Design review of a minibinder against a Lysobacter STAS/SEC14 domain-containing protein

The target, a STAS/SEC14 domain-containing protein from Lysobacter, had this sequence: MVIEILQVAPHVAAFHFTGQLTGEDYDTCIGAVETKLSLNPRIGIFTDLTGLTGMSAEAMAKDVRYGLGKLGELKRFARSAMVTEREWLARVSSFTGMLVPGIELQTFEPAERDAAMAWVSRPIAPH

The starting binder, a chain of 64 residues, was: SEEAEEIIEAARRAARETLEEMLEELEERLERGDDELTIDEALKFWFTQEYLYFNYLRVIDALQ

Predicted complex (target, then binder):
Amino acid sequence: MVIEILQVAPHVAAFHFTGQLTGEDYDTCIGAVETKLSLNPRIGIFTDLTGLTGMSAEAMAKDVRYGLGKLGELKRFARSAMVTEREWLARVSSFTGMLVPGIELQTFEPAERDAAMAWVSRPIAPH
Amino acid sequence: SEEAEEIIEAARRAARETLEEMLEELEERLERGDDELTIDEALKFWFTQEYLYFNYLRVIDALQ
């Protein structure tokens, strides 16, 4: 299940996932992200994964296909904040922290959710 | 330079090929009715994508 978080900065697309993430949930996310990209040259993504238990292969295939189509536009995704339970955070953080100029990826514990939102909402330098 | 553009394009092609292989694996699962990924399986796909995107971005950044 996905819930879009609507009270966010204009350049931010924000979501909360719970239970099983479905292909239909991912379609909702793509639509929201594409709307933000249509209005902003660069965006931030906020994803709260607290309560997520799994992901369908259909949803993952959509994620891979979307990434494939965005290879030429990866710099438009300036920031990604992921809020996750401690176990998930430890597994993900082994690959975070290798940042390139202008692109930032961070993971946050659930207690840090407000800090994650504040961080991803900071103004984005045009590039 | 012409050499930098060739290196960037080769890196993009390699990234594309890896993503296509992942997609083929996922599509094969779907064809056999195996639609549910565990958290560990989802993490494997996400880490592979993240690693690939980061390496591709590093190549672009290094060669501008």

The site was a largely nonpolar surface formed by the target's helix around M60, V64, L68 and L71, a second helix bearing R91, V92 and F95, and loops carrying M55, W88 and V100. The binder laid two helices and their connecting loop against it. Nothing was measured in the laboratory; all structures and effects on binding were computed. Each variant was built on, and compared with, the best design up to that point, called the incumbent.

The first variant was F47S+E50L. In the binder's second helix, F47 had rested against target R91, V92 and F95, while E50 only grazed L105. When it came to this pair, predicted binding got better. L50 settled against target L105, S47 merely brushed W88, and binder W46 gained a hydrogen bond to target D63. Replacing a carboxylate with leucine beside a nonpolar residue plausibly helped, though the two substitutions were not separated. Both were carried forward.

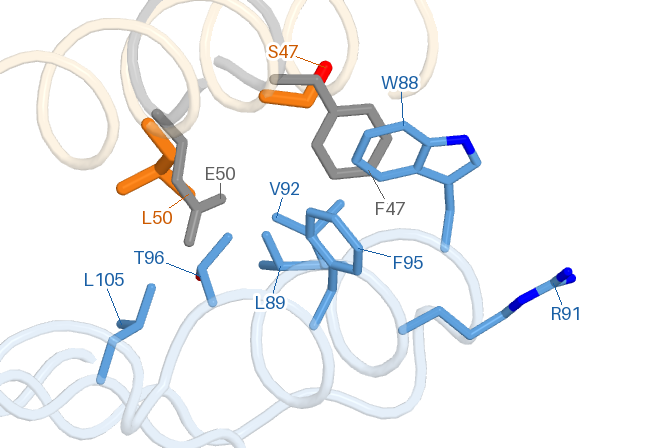
F47S+E50L near target W88, V92, F95 and L105, with old side chains in gray, new ones in orange and target residues in blue. Here and below, any dashes link polar atoms that lie close in one sampled model; some don't hold up in repeat predictions, and the text doesn't count them.

Next came L37N+D40Y+F45Q+Y56I. Loop residue L37 had made a backbone hydrogen bond to target M55 and touched S56, A57 and M60. D40 had no stable partner, F45 met M60, and Y56 met L71 and L74. Here the substitutions lowered predicted binding sharply. The binder could not be placed reliably, so the new contacts were unknown. Putting polar amides in place of two nonpolar groups around target M60 was one possible cause.

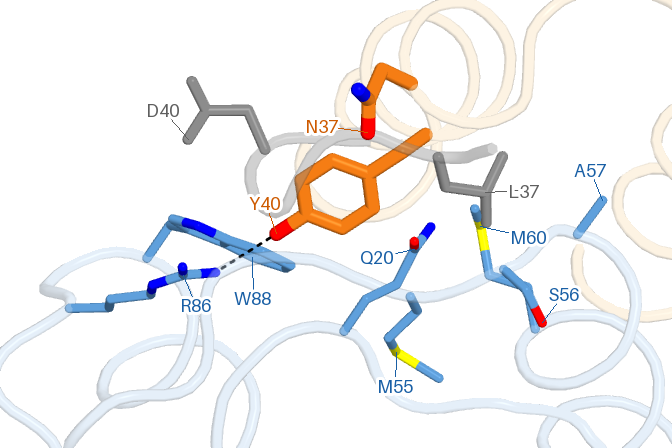
L37N and D40Y with target M55, A57, M60, R86 and W88.

L30R+S47M changed a first-helix leucine lying against target A57 and E58, and the serine near W88. The complex was predicted to bind about as tightly as the incumbent. R30 kept the same neighbors and M47 reached target V92 and F95, while binder E27 lost its salt bridge to target R65. Refilling position 47 brought no net gain in this pairing, and the incumbent stayed.

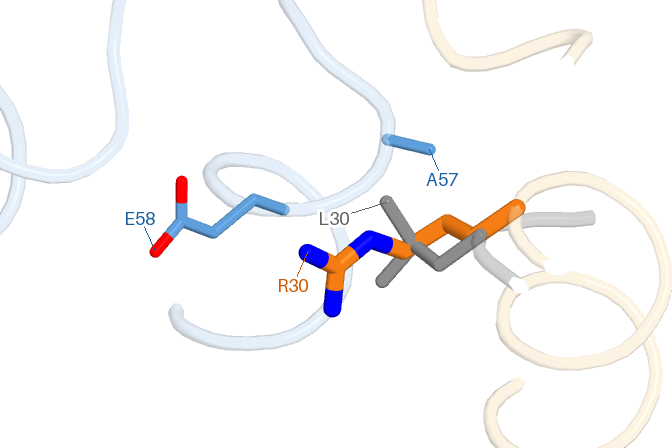
L30R beside target A57 and E58.

L37F+L57I altered the loop leucine over target M60 and a second-helix leucine touching L74, V100 and I103. For this variant, the modelled interface bound worse. F37 kept the backbone bond to M55, but I57 no longer reached I103, and a new salt bridge from binder D61 to target K75 did not make up the difference. Both substitutions were nonpolar, which suggested that shape mattered at one or both positions.

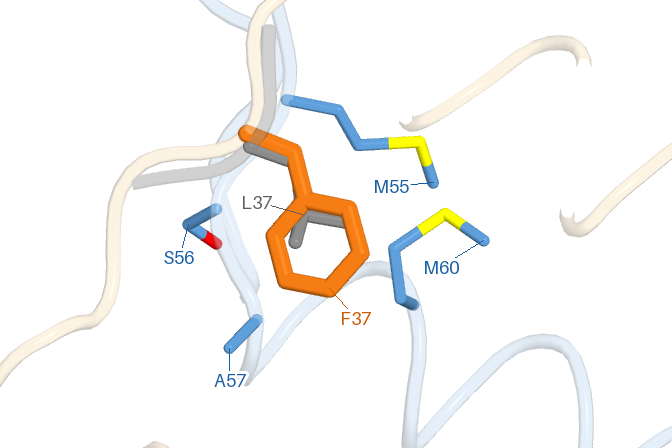
L37F with target M55, S56, A57 and M60.

In E36D+F45S+Y53W+L57Y, E36 had lain at the fringe of target Q20, M55 and A57, and F45 had covered M60. Y53 had touched L71 and L74, and L57 had touched L74, V100 and I103. Predicted binding got worse. D36 hydrogen-bonded to target Q20, W53 traded L71 for G67, and Y57 added K75. S45 still met M60, but a serine offers little nonpolar surface, and the larger rings may have fitted less well.

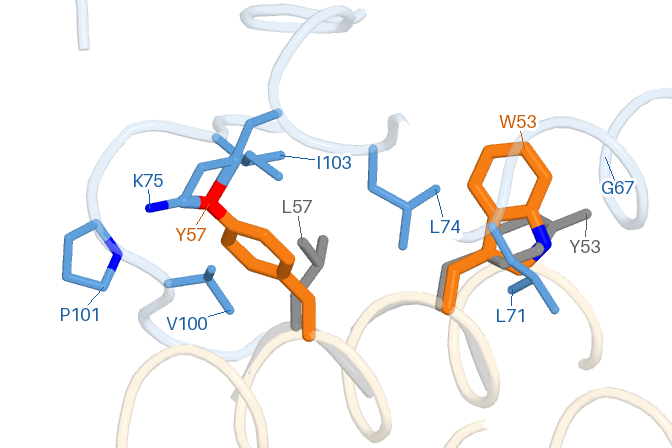
L57Y and Y53W among target G67, L71, L74, K75, V100 and I103.

R16P+M22D+Q49E+Y56P replaced residues that had contacted target L68, V64, both D63 and V64, and both L71 and L74, respectively. The Q49 contact with D63 was a hydrogen bond. Here computed binding fell steeply. P16 touched L71, D22 and P56 had no lasting partners, and E49 put a negative charge next to target D63, which also lost its bond to binder W46. Charge repulsion and a proline in each helix were both likely liabilities.

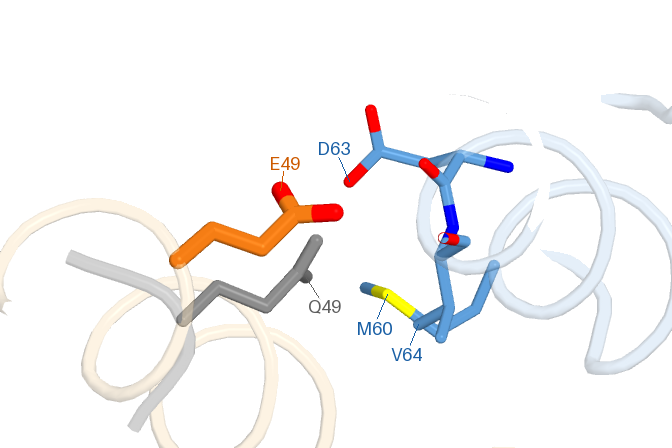
Q49E near target M60, D63 and V64.

L26I+I39L exchanged isomers at two places. L26 had sat on target A57, M60 and A61, and I39 on L52 and R86. The complex was expected to hold about as tightly as the incumbent. I26 kept its neighbors, while L39 contacted L52, T53 and W88. Similar size and chemistry probably explained the tolerance, and neither substitution was adopted from this variant.

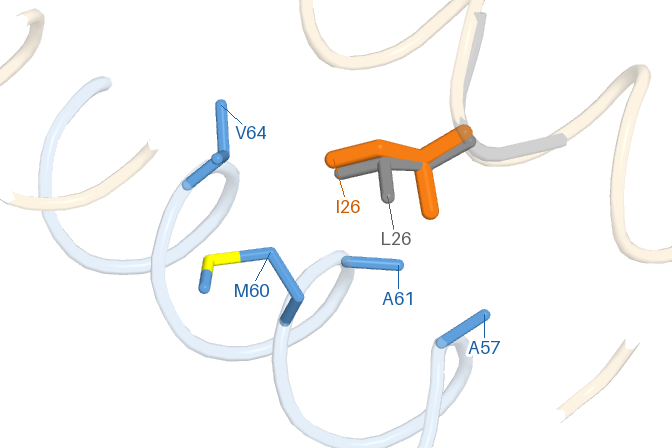
L26I against target A57, M60, A61 and V64.

L19Q+E20Q followed. L19 had lain across target V64, L68 and L71, and E20 had touched L68. For this variant, the interface was predicted to bind much as before. Both glutamines retained those contacts, although binder R16 lost target L68. An uncharged side chain of roughly leucine's length apparently sufficed at position 19. The incumbent was unchanged.

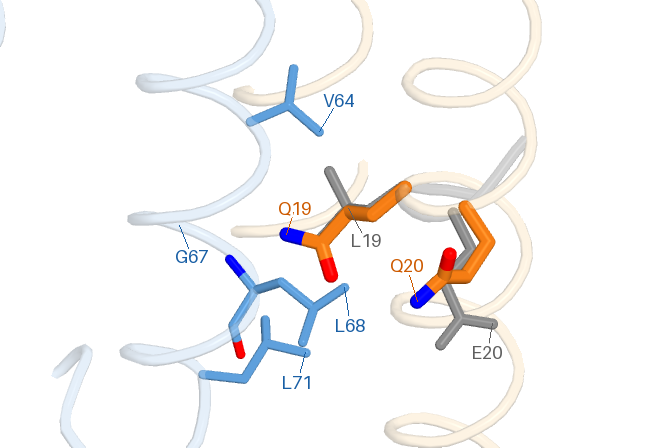
L19Q and E20Q along target V64, G67, L68 and L71.

L26G+I39T+L43I+L57A involved L26 on target A57, M60 and A61, I39 on L52 and R86, L43 at the edge of R86, and L57 on L74, V100 and I103. When it came to this set, predicted binding got much worse. T39 hydrogen-bonded to the target backbone from L52 to G54, and I43 met W88 and R91. However, G26 hardly reached the target and A57 of the binder retained only V100. The nonpolar bulk lost from both helices probably outweighed the new bonds, and glycine may also have loosened the first helix.

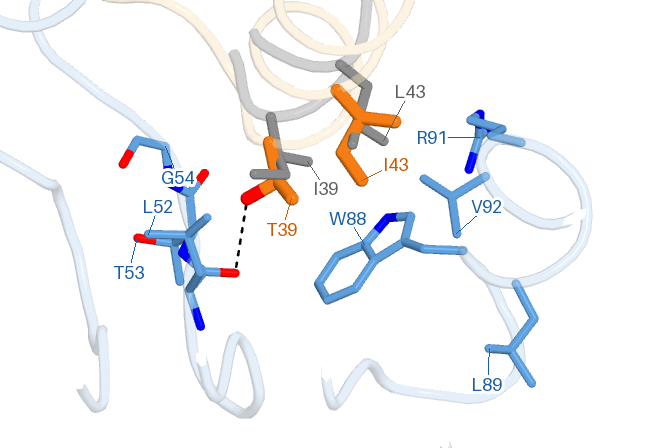
I39T and L43I near target L52, T53, G54, W88 and R91.

In L23I+I39L+A42I+L43Q, L23 had touched target A61, I39 had touched L52 and R86, A42 had met M55, and L43 had skimmed R86. Here the substitutions raised predicted binding. I23 lay against target V64 and R65, L39 against L52, T53 and W88, and the larger I42 spanned G54, M55, M60 and W88. Q43 rested on W88 and hydrogen-bonded to R86 and the E87 backbone, while binder D40 gained a salt bridge to R86. Fuller packing around W88, edged with polar bonds, was a plausible explanation. No substitution could take the credit alone, and I39L had earlier been neutral alongside L26I. All four entered the incumbent.

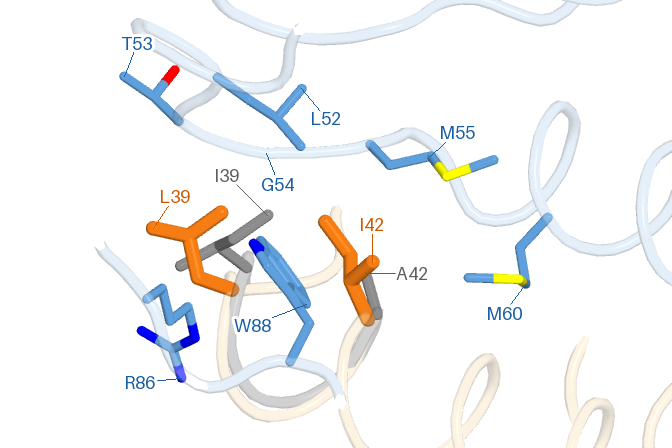
I39L and A42I with target L52, T53, G54, M55, M60 and W88.

L30A+L37F+S47A+L50E changed L30 on target A57 and E58, L37 on M55, A57 and M60, the loosely engaged S47, and L50 on V92 and L105. The complex was predicted to bind less tightly than the incumbent. A30 and A47 made little or no contact, and F37 kept its backbone bond to M55 but lost the packing there. E50 left the nonpolar patch for a salt bridge with target R91. This fitted a preference for leucine at 50, although L37F had also appeared in an earlier setback.

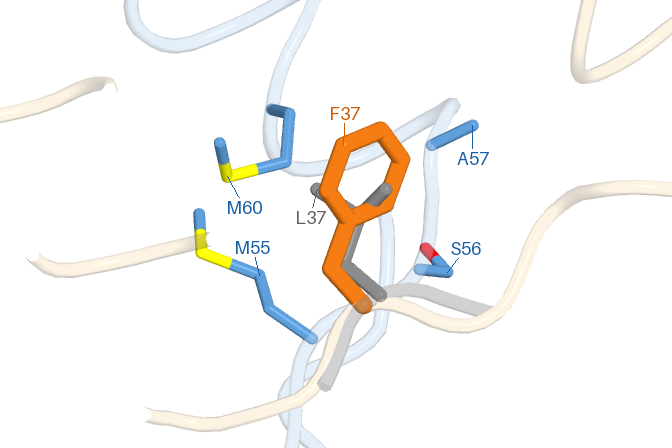
L37F over target M55, S56, A57 and M60.

In L26Y+E27R+L30K+Q43I, L26 had covered target A57, M60 and A61, E27 had paired with R65, and L30 had touched A57 and E58. Q43 had bonded to R86 and E87. For this variant, the modelled interface bound far worse. Y26 shifted from A57 toward V64, R27 had no regular partner, and I43 met W88 and R91 without hydrogen bonds. K30 did form a salt bridge with E58. A bulky ring at 26 and a positive charge near target R65 may each have contributed.

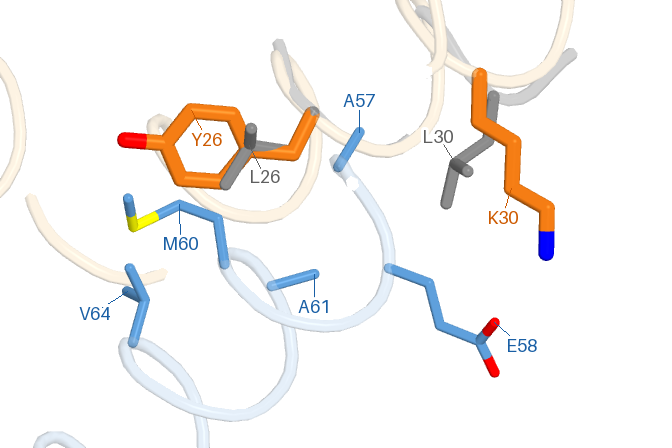
L26Y and L30K near target A57, E58, M60, A61 and V64.

R12M+L19Y+L39P+F54A came next. R12 had grazed target L71 and G72, L19 had covered V64, L68 and L71, L39 had met L52, T53 and W88, and F54 had reached I103 and L105. Predicted binding got worse. M12 touched L71 and Y19 added G67, but P39 kept only W88 and A54 touched only F95. The polar bonds to target R86 and E87 also disappeared. Reduced packing along the second helix was a reasonable suspect.

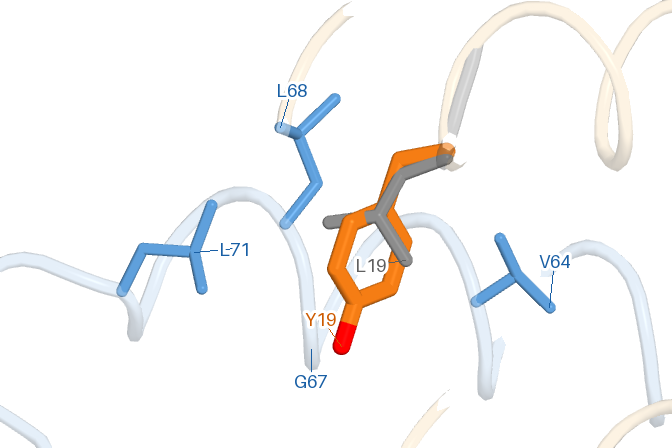
L19Y beside target V64, G67, L68 and L71.

L19R+R29E+Y51A+Q64I altered L19 on target V64, L68 and L71, and Y51 on F95, along with R29 and Q64, which lay just within reach of target A57 and K75. Here computed binding dropped a long way. R19 traded L71 for G67, and the other new residues made no persistent contact. Binder L39 and I42 both lost target W88. A charge on the nonpolar surface at position 19 may have disturbed the whole fit, though removing the Y51 ring could also have mattered.

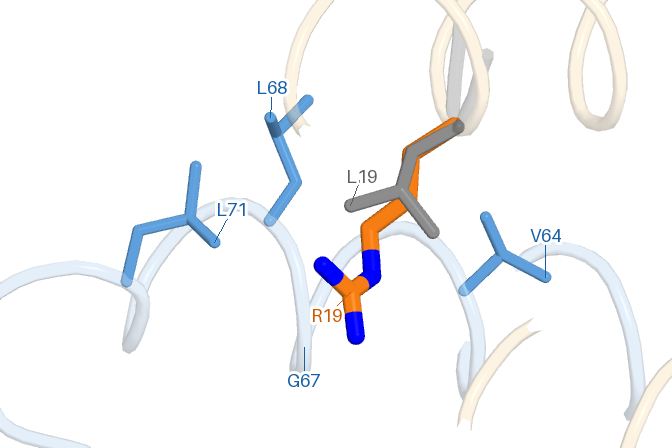
L19R beside target V64, G67, L68 and L71.

In R12L+L30E+Y51Q+R58Q, R12 had been marginal near target L71, L30 had touched A57 and E58, Y51 had met F95, and R58 had lain on M98 and V100. The complex was predicted to bind about as tightly as the incumbent, which was retained. L12 reached L71, Q51 kept F95, and Q58 drew back from the target. E30 sat near the like-charged target E58, and binder Q43 lost its hydrogen bonds. The contacts did not explain why this cost so little.

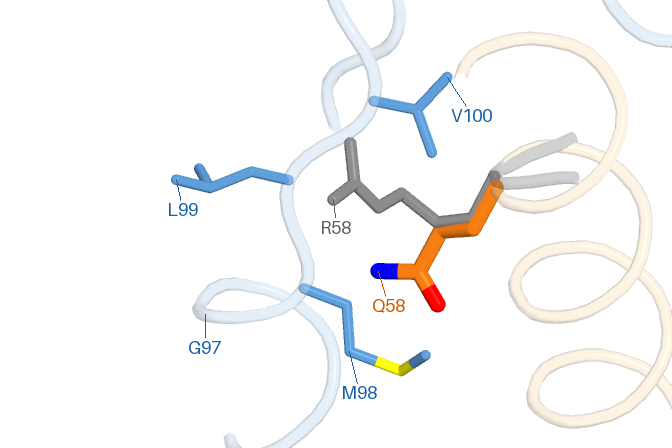
R58Q near target G97, M98, L99 and V100.

L19R+L30Y+L37M+Q43N replaced the leucines on target V64, L68 and L71, on A57 and E58, and on M55, A57 and M60, plus the glutamine bonded to R86 and E87. For this variant, the interface was expected to bind far worse. M37 preserved the loop contacts, Y30 kept only E58, and the shorter N43 touched W88 without hydrogen bonding. R19 again missed L71, as did binder Y53. A second large loss with L19R strengthened the case against it without isolating it.

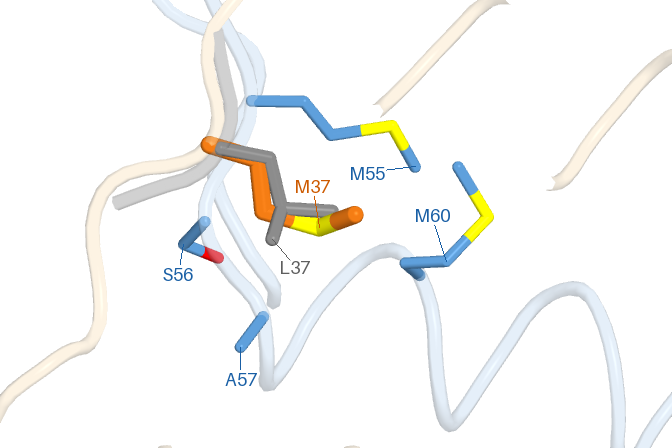
L37M with target M55, S56, A57 and M60.

In L26Y+D40E+N55G+D61Y, L26 had rested on target A57, M60 and A61, D40 had paired with R86, N55 had touched M98, and D61 had touched P101. When it came to these substitutions, predicted binding got worse. Y26 again swapped A57 for V64, E40 lost the salt bridge, G55 scarcely reached M98, and Y61 stayed on P101. Binder L37 and L39 also lost packing with target M55 and W88, respectively, so tyrosine at 26 may have been too large for the helices to seat as before.

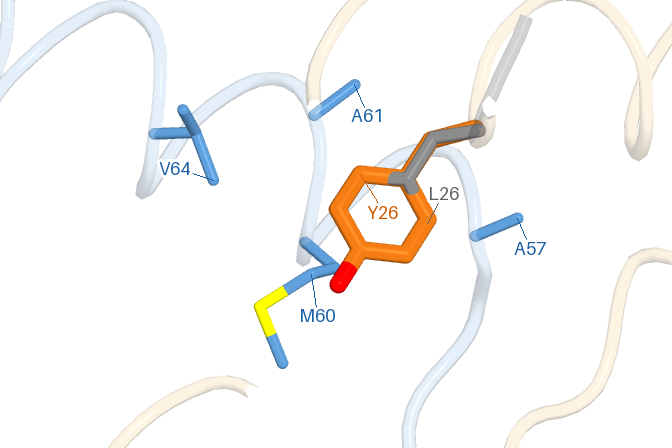
L26Y against target A57, M60, A61 and V64.

R16K+M22Q changed first-helix residues touching target L68 and V64, respectively. Here predicted binding held roughly steady. Both new side chains kept those contacts, probably because they were similarly long and flexible. Binder Q49 lost target D63 and V64 without evident net cost, and the incumbent stayed.

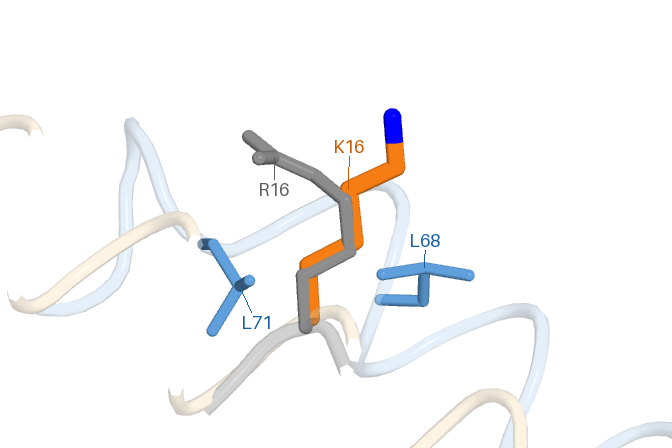
R16K next to target L68 and L71.

The best design overall was L23I+I39L+A42I+L43Q+F47S+E50L. It was predicted to bind better than the start, with a confidently modelled interface, and its sequence was: SEEAEEIIEAARRAARETLEEMIEELEERLERGDDELTLDEIQKFWSTQLYLYFNYLRVIDALQ

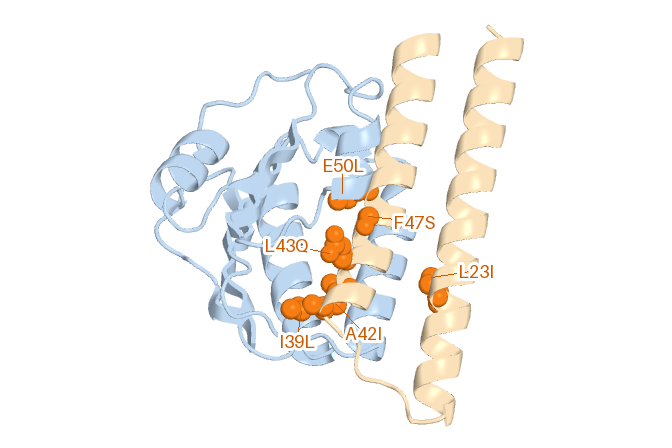
The whole final complex, with the target in pale blue, the binder in pale orange and side chains that differ from the start as orange spheres.

The predictions favored a broad, closely fitted nonpolar interface, although every variant combined substitutions and so preferences at single positions remained inferences. Around target M55, M60 and W88, they favored binder L37, L39 and I42, alongside F45 and the never-varied W46, with the loop backbone bonded to target M55 and A57. Further along, they favored L50 against target V92 and L105, F54 against I103 and L105, Y53 against L71 and L74, and L57 against L74, V100 and I103. On the first helix, position 26 suited leucine or isoleucine, and position 19 suited leucine or the uncharged glutamine.

Polar partners fitted at the margins, with binder D40 and Q43 near target R86, E27 near R65 and Q49 near D63, though each of these bonds could be lost in some variant with little predicted effect. Positions 16, 22, 30 and 47 accepted some variety. The predictions argued against arginine at 19, tyrosine or glycine at 26, phenylalanine at 37, acids at 49 or 50, prolines in the helices, and trimming the large nonpolar side chains at 45, 54 and 57. New hydrogen bonds or salt bridges did not rescue variants that also gave up that packing.